The target is a bacterial DUF4435 domain-containing protein: MKYHIEDLRDQLHNHNWIVLKESEGNDLDISEYWTIRHRYQPNKTCTLVFEGMDDLEVLPIEKSYACFLSEEPTISLYFSKSIKLWKRDLNTFILNLNSFIIY

The starting binder is an antibody Fv: VH: QVELVQSGAEVKKPGESLKISCKGSGYTFTKNWIGWVRQAPGKGLEWMGIINPGKGFTRYSPSFQGQVTISADKSISTAYLQWSSLKASDTAMYYCARISDEVSPLVFAYWGQGTLVTVSS VL: DIALTQPASVSGSPGQSITISCTGTSSDVGKINYVSWYQQHPGKAPKLMIYEEEERPSGVSNRFSGSKSGNTASLTISGLQAEDEADYYCSSPGLRFSSLVFGGGTKLTVL

Modelled complex:
């Protein structure tokens, strides 16, 4: 569902993250890689890895079930269809991401 | 109707090889991951791993990595669980299960009837 | 990995409500998340009853509900019926869905 990706973009932007590059993943279980940077850490970049479960030759990001931070994979976000879990987990993910980059 | 039909019960000796099967019907086999779950006699459930039957990509539980082989033949809509050398501790019921394409990985909405594997001297 | 602890057994009378708990116990891993519940009658395959903590699959009675508070998930069965007598397992995925852990199971007896 595309709203997860739109919400994630909005929350990243609202918390001073910039998506610098969206790179093609593999055709197995990675839909995309996002290179991101925090406004207040201009010399550091991170990578979000989007995972999916589809048999498509090109796995679209909308088919992702989760993403995680490549540099610290315990910082991860499941794309729940539950609005309650989604809002909770997106908020937690952004807080963890900010803590990671700032220290 | 989604249906997973497993091969029949097996009685084996330690050291023998075995390949059990799980045939899916009533859905697009290549678009839905299949997992394998073990249940030793009188014990609980243990996740063994999953396969994407369309791409052949597998993911194993750390406890079963290198101990079994999960595979699929999409031309006949069948997933497999295989041992090269059985041990007595492999005695268990083995279920195949399919995730729904509407839920997360590792949530099994549909289950086969189970295959009892008995390994004894 | 997370270990999941369930009571070995629970019991109730027809018409009552009961709750089965599932608590994460881990030395190195965070709290349980995305808990599912499975029902298993003797000699039968498990059946998915609850996923994503509180979601009910199509065809599962609304007498079954799930919840989670802190590191404990709960399955509640209201209006107990004889057919609810079964084993119940919780499950929780590991980090990045790299693994899945099941609880030890709870035998529900309907008296």
């Amino acid at each position: 569902m595309k709203y997860h990706i739109e919400d994630l973009r909005d929350q990243l932007h609202n918390h001073n993250w910039i998506v610098l590059k969206e790179s093609e993943g593999n055709d197995l279980d990675i839909s995309e890689y996002w290179t991101i940077r925090h406004r207040y850490q201009p010399n550091k970049t991170c990578t979000l890895v989007f995972e999916g479960m589809d048999d498509l030759e090109v796995l679209p990001i909308e088919k992702s079930y989760a993403c995680f931070l490549s540099e610290e994979p315990t910082i991860s976000l499941y794309f729940s269809k539950s609005i309650k879990l989604w809002k909770r987990d997106l908020n937690t993910f952004i807080l963890n991401l900010n803590s990671f980059i700032i220290y | 109707q989604v249906e997973l039909v497993q091969s029949g019960a097996e009685v084996k000796k330690p050291g023998e090889s075995l390949k059990i099967s799980c045939k899916g019907s009533g859905y697009t086999f290549t678009k839905n991951w299949i997992g394998w779950v073990r249940q030793a006699p009188g014990k609980g459930l243990e996740w063994m791993g999953i396969i994407n039957p369309g791409k052949g990509f597998t993911r194993y539980s750390p406890s079963f990595q290198g101990q079994v082989t999960i595979s699929a033949d999409k031309s006949i809509s069948t997933a497999y669980l295989q041992w090269s050398s059985l041990k007595a501790s492999d005695t268990a019921m083995y279920y195949c299960a399919r995730i729904s394409d509407e839920v997360s990985p590792l949530v099994f909405a549909y289950w086969g009837q189970g295959t009892l594997v008995t390994v004894s001297s | 990995d997370i270990a999941l602890t369930q009571p070995a057994s629970v019991s109730g009378s027809p018409g009552q409500s009961i709750t089965i708990s599932c608590t994460g116990t881990s030395s190195d891993v965070g709290k349980i998340n995305y808990v599912s519940w499975y029902q298993q009658h003797p000699g039968k395959a498990p059946k998915l009853m609850i996923y994503e903590e509180e979601e009910r699959p199509s065809g599962v009675s609304n007498r079954f509900s799930g919840s989670k508070s802190g590191n404990t998930a709960s399955l509640t069965i209201s209006g107990l019926q004889a057919e609810d007598e079964a084993d119940y397992y919780c499950s929780s995925p590991g980090l990045r869905f790299s693994s899945l852990v099941f609880g030890g199971g709870t035998k529900l007896t309907v008296l």

Binder residues are labelled VH or VL and numbered sequentially along each chain; unlabelled residues belong to the target. The site has an acidic side, where D27, D29, E51 and D55 accompany the hydrophobic L28 and M53. It continues across the aromatic Y65 and Y78 to a helix bearing K84, L85, R88 and D89. All structures and outcomes here are computed predictions, with no laboratory measurement behind them.

## Round 1: VH E102D and VL Y34W

Pairing VH E102D with VL Y34W gives a poorer predicted binder than the start. Originally, VH E102 makes a backbone hydrogen bond with K81, while VL Y34 rests against Y78 and L85 and hydrogen-bonds to D89. Tryptophan is bulkier and lacks tyrosine's hydroxyl, but the variant cannot be placed reliably, so the cause stays open.

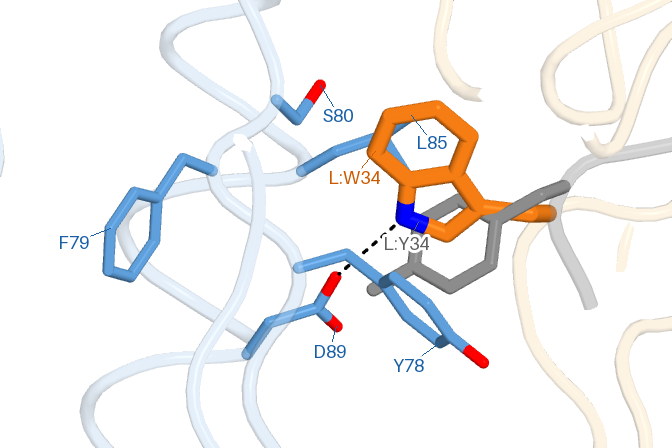
VL Y34W near Y78, L85 and D89, with the old side chain gray, the new one orange and target residues blue. Here and below, any dashes link polar atoms that lie close in one sampled model; a bond that most other predictions lack is treated as absent in the text.

## Round 2: VH F57Y and VL E55D

VH F57Y with VL E55D leaves predicted binding about the same. The VH ring trades packing against L28 for a glancing contact with D29, and either acid at VL 55 only grazes S82. The start remains the current lead.

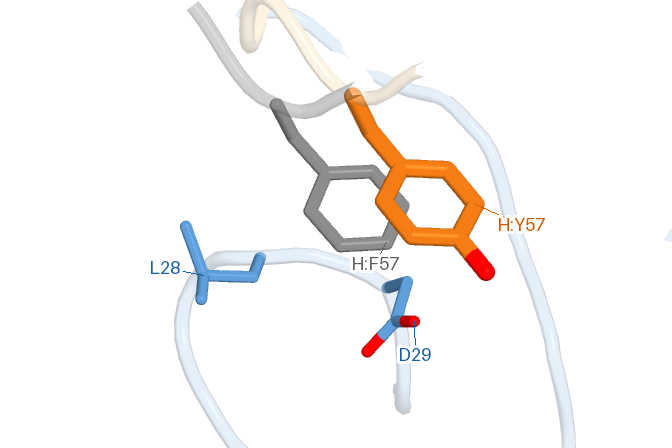
VH F57Y beside L28 and D29.

## Round 3: VH W33M and VH K55Y

Together, VH W33M and VH K55Y are predicted to weaken binding. In the current lead, VH W33 lies against M53, and VH K55 hydrogen-bonds to the backbone of D27 and L56. Lysine's flexible, charged arm plausibly suits these acidic loops, though without a dependable pose neither substitution can be singled out.

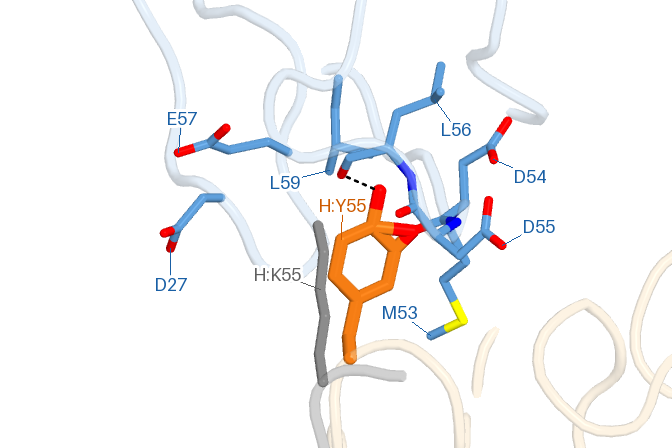
VH K55Y among D27, D55 and L56.

## Round 4: VH W33P and VL R96F

The variant with VH W33P and VL R96F is a much poorer predicted binder. It removes both the ring covering M53 and an arginine that salt-bridges to E51 and leans on F68 and P73. Proline may also distort the backbone, but no trustworthy pose emerges to show this.

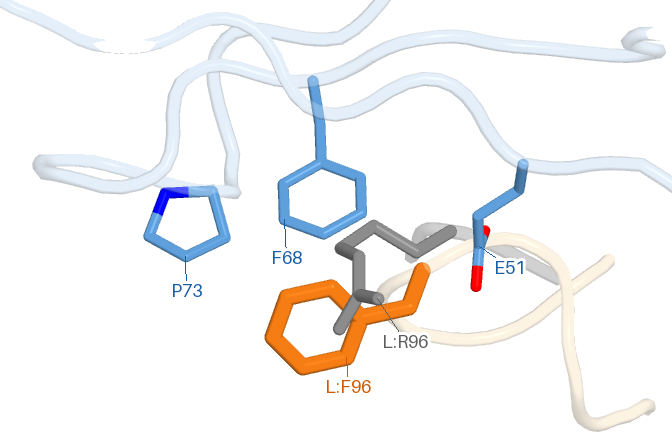
VL R96F with E51, F68 and P73.

## Round 5: VH F57K and VL R96G

Predicted binding is essentially unchanged by VH F57K plus VL R96G, and neither is kept. Glycine gives up the arginine's bridge to E51, while the lysine leaves L28 and forms a salt bridge with D29. That gain may offset the loss.

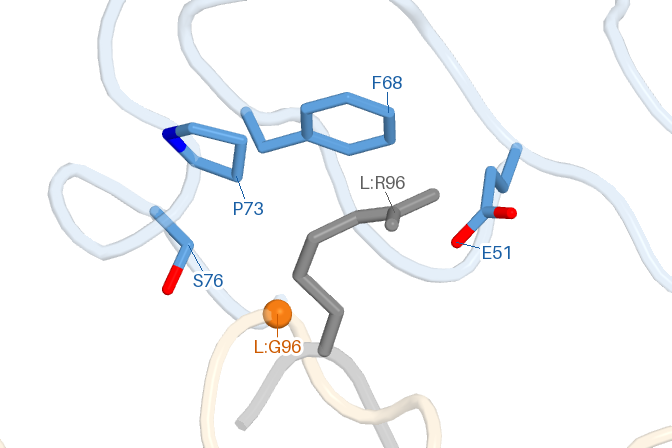
VL R96G near E51, F68, P73 and S76.

## Round 6: VH K31R and VH E102Y

VH K31R and VH E102Y yield a comparable predicted binder, so the current lead stands. The arginine adds a salt bridge to D55 with no evident net benefit. The hydrogen bond from VH 102 to K81 survives, as a backbone interaction often can when side chains change.

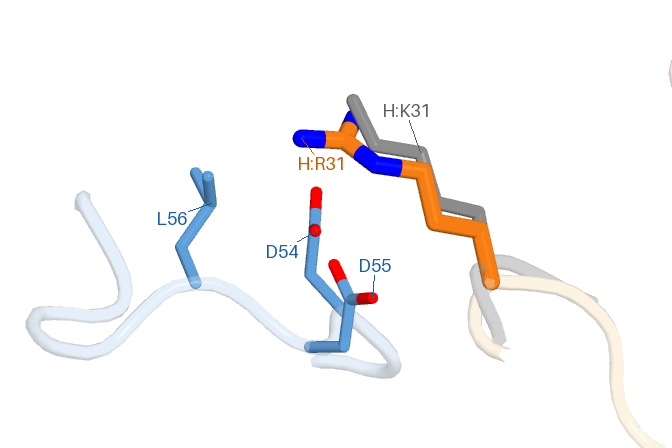
VH K31R beside D54, D55 and L56.

## Round 7: VH N52S and VL E53D

Combining VH N52S with VL E53D is predicted to strengthen binding, and both enter the current lead. Where the asparagine only brushed D54, the smaller serine settles against M53. The shorter VL D53 largely withdraws from L85 and loses its salt bridge to R88. Elsewhere, VH K31 gains a bridge to D55 and VL F97 reaches A66. A closer fit around M53 may outweigh the losses, although the substitutions are not tested separately.

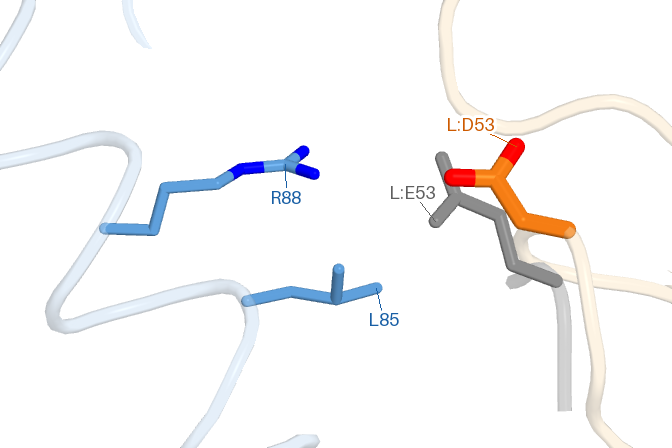
VL E53D next to L85 and R88.

## Round 8: VH W33P and VH F57K

VH W33P alongside VH F57K is predicted to weaken binding sharply. Proline keeps none of the tryptophan's packing against M53 and Y65, and VH K31 loses hold of D55. The new lysine lies against L28 instead of D29. A disturbed CDR-H1 is plausible, but either substitution could contribute.

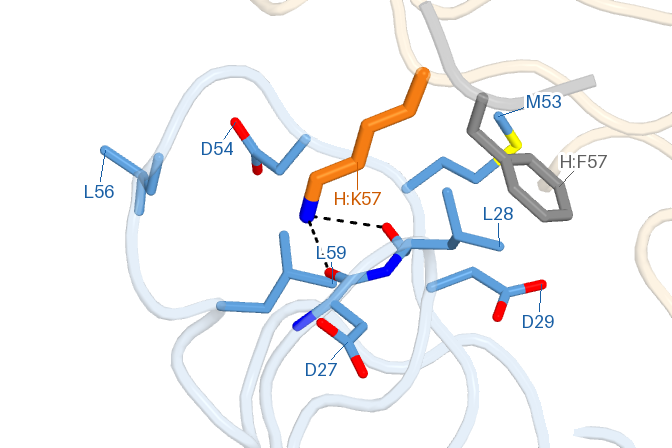
VH F57K near L28, D29 and M53.

## Round 9: VL G30R

VL G30R alone makes a better predicted binder and is carried forward. Glycine has no lasting contact, whereas arginine just reaches T74 and S76. VH F57 also picks up M53, and VL Y34 picks up S80. The arginine's light contacts hardly explain the gain, which may reflect adjustments across the interface.

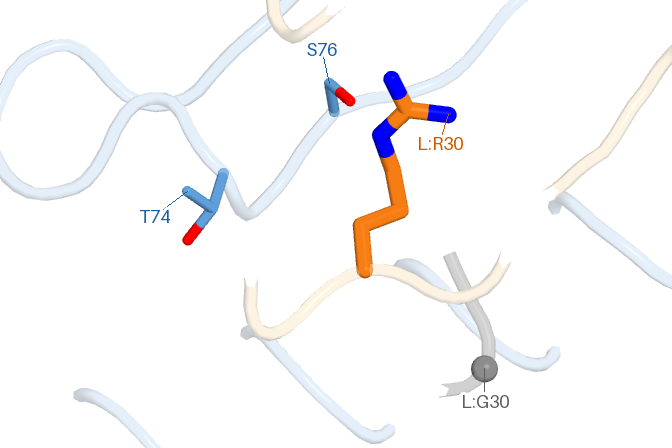
VL G30R near T74 and S76, with the old binder laid onto the new pose.

## Round 10: VL Y34D

With VL Y34D, the design is a far poorer predicted binder. Tyrosine spans Y78, S80, L85 and D89, hydrogen-bonding to the last; aspartate retains only Y78. VL N33 also loses its hydrogen bond to R88. A short acid probably underfills this space and sits uneasily near the negative D89.

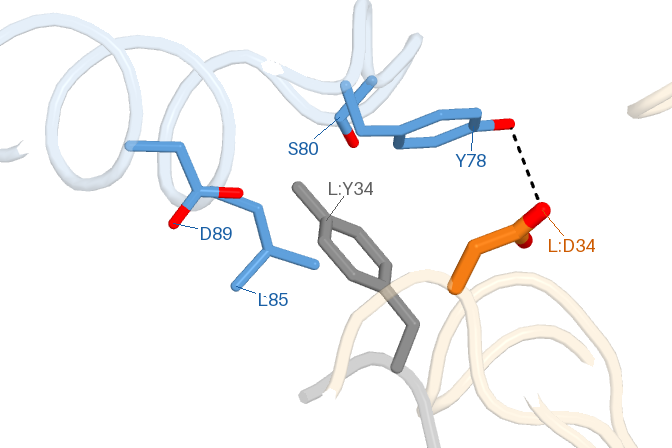
VL Y34D with Y78, S80, L85 and D89.

## Round 11: VH F57K

On its own, VH F57K is predicted to weaken binding greatly. Phenylalanine rests on D29 and M53, whereas lysine contacts L28 and D29, and nearby VH K55 loses its hydrogen bonds to the D27 and L56 backbone. The new charge may displace that neighbour. Since round 5 tolerates this substitution in another background, its cost seems to depend on context.

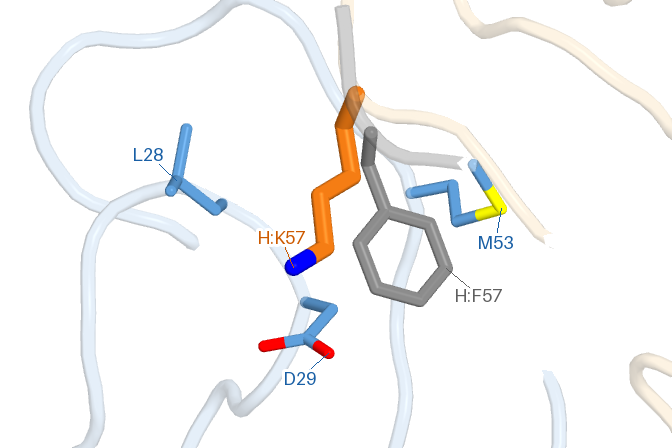
VH F57K beside L28, D29 and M53.

## Round 12: VH F57R and VH P105L

A poorer predicted binder results from VH F57R with VH P105L. Arginine hydrogen-bonds to the backbone of D27, L28, D54 and L56, but VH K55 loses its own bonds there, suggesting competition for the same partners. Leucine keeps proline's contact with Y78 while dropping Y65.

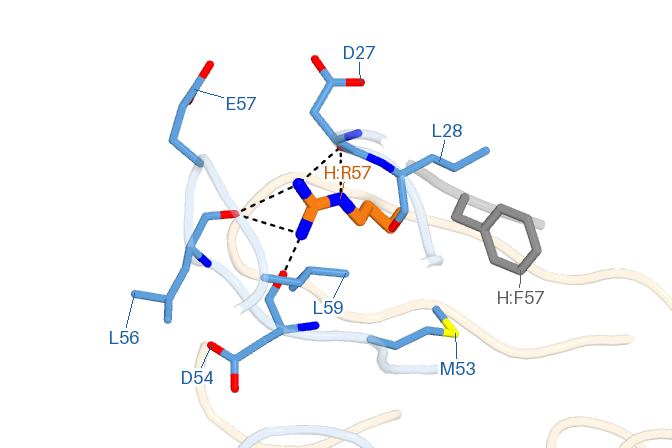
VH F57R among D27, L28, D54 and L56.

## Round 13: VL F97N

VL F97N is predicted to weaken binding substantially. Phenylalanine nestles against Y65, A66, S76 and Y78, whereas asparagine merely skims E51, and the binder shifts position. The ring likely acts as an anchor that a small polar group cannot replace.

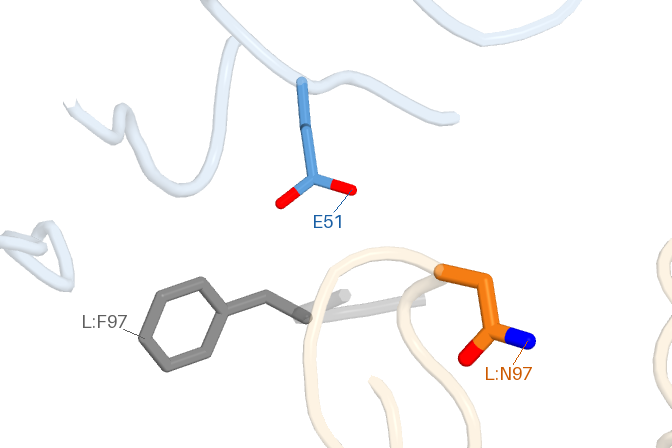
VL F97N near E51, with the old binder laid onto the new pose.

## Round 14: VH L106K

VH L106K produces a poorer predicted binder. Leucine makes no consistent target contact, and lysine only grazes Y65. VH D101 gains a backbone hydrogen bond with K81, but VH F57 loses M53 and VH R59 loses its bridge to D29. The effect looks indirect, perhaps through the shape of CDR-H3.

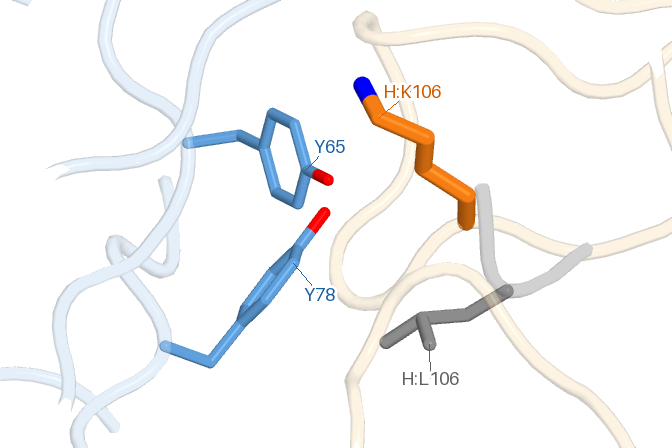
VH L106K near Y65 and Y78.

## Round 15: VH P105M and VL F97Y

VH P105M and VL F97Y together are predicted to strengthen binding, and both are kept. Methionine holds Y78 but leaves Y65, which VH S104 now meets. Tyrosine preserves the aromatic packing against Y65 and Y78 while giving up A66 and S76. This reshuffling does not clearly explain the gain, and neither substitution can take sole credit.

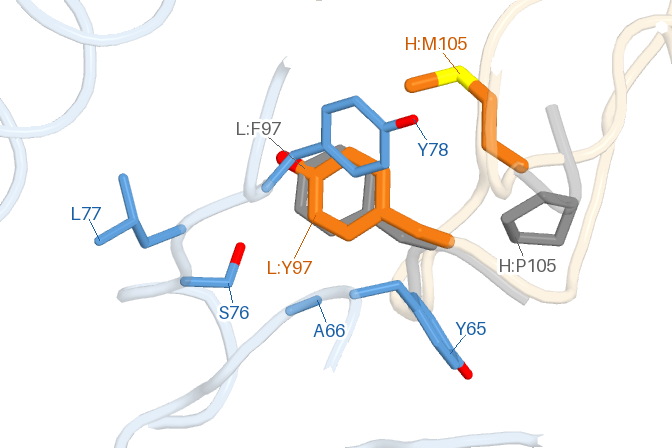
VL F97Y and VH P105M around Y65, A66, S76 and Y78.

## The final design

The best design carries VH N52S and VH P105M with VL G30R, VL E53D and VL F97Y. It is a far better predicted binder than the start, and its interface is modelled with confidence.

Its sequence is: VH: QVELVQSGAEVKKPGESLKISCKGSGYTFTKNWIGWVRQAPGKGLEWMGIISPGKGFTRYSPSFQGQVTISADKSISTAYLQWSSLKASDTAMYYCARISDEVSMLVFAYWGQGTLVTVSS VL: DIALTQPASVSGSPGQSITISCTGTSSDVRKINYVSWYQQHPGKAPKLMIYEDEERPSGVSNRFSGSKSGNTASLTISGLQAEDEADYYCSSPGLRYSSLVFGGGTKLTVL

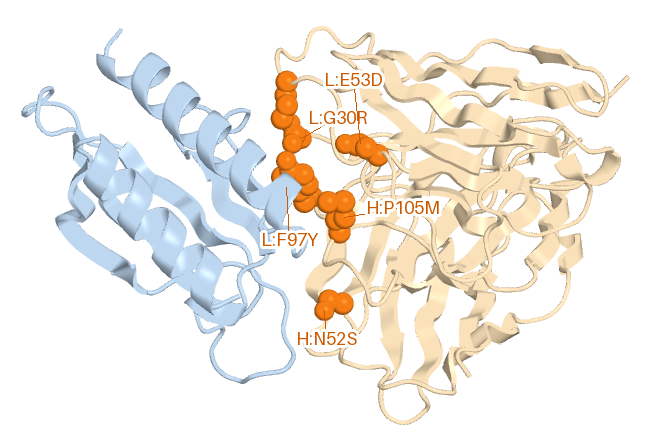
The final complex, with the target pale blue, the binder pale orange and side chains that differ from the start as orange spheres.

## What this target wants

The predictions favor an aromatic ring at VL 97 against Y65 and Y78, and a tyrosine at VL 34 that both packs and hydrogen-bonds to D89. Arginine is preferred over glycine at VL 30, where it hydrogen-bonds to S76 in the final model. Serine at VH 52, methionine at VH 105 and aspartate at VL 53 are supported only as members of pairs.

On the acidic side, the best model sets the rings of VH W33 and VH F57 against M53 and L28. Positive side chains supply the polar contacts: VH K31 to D55, VH K55 to the loop backbone, and VH R59 and VL R96 to E51, although VL R96 appears replaceable in one pairing.

The predictions argue against small polar replacements at VL 34 or VL 97, lysine at VH 106 and, on paired evidence only, proline at VH 33. Even beside these acidic loops, extra positive charge is risky at VH 57, where it can cost VH K55 its hold on the target backbone.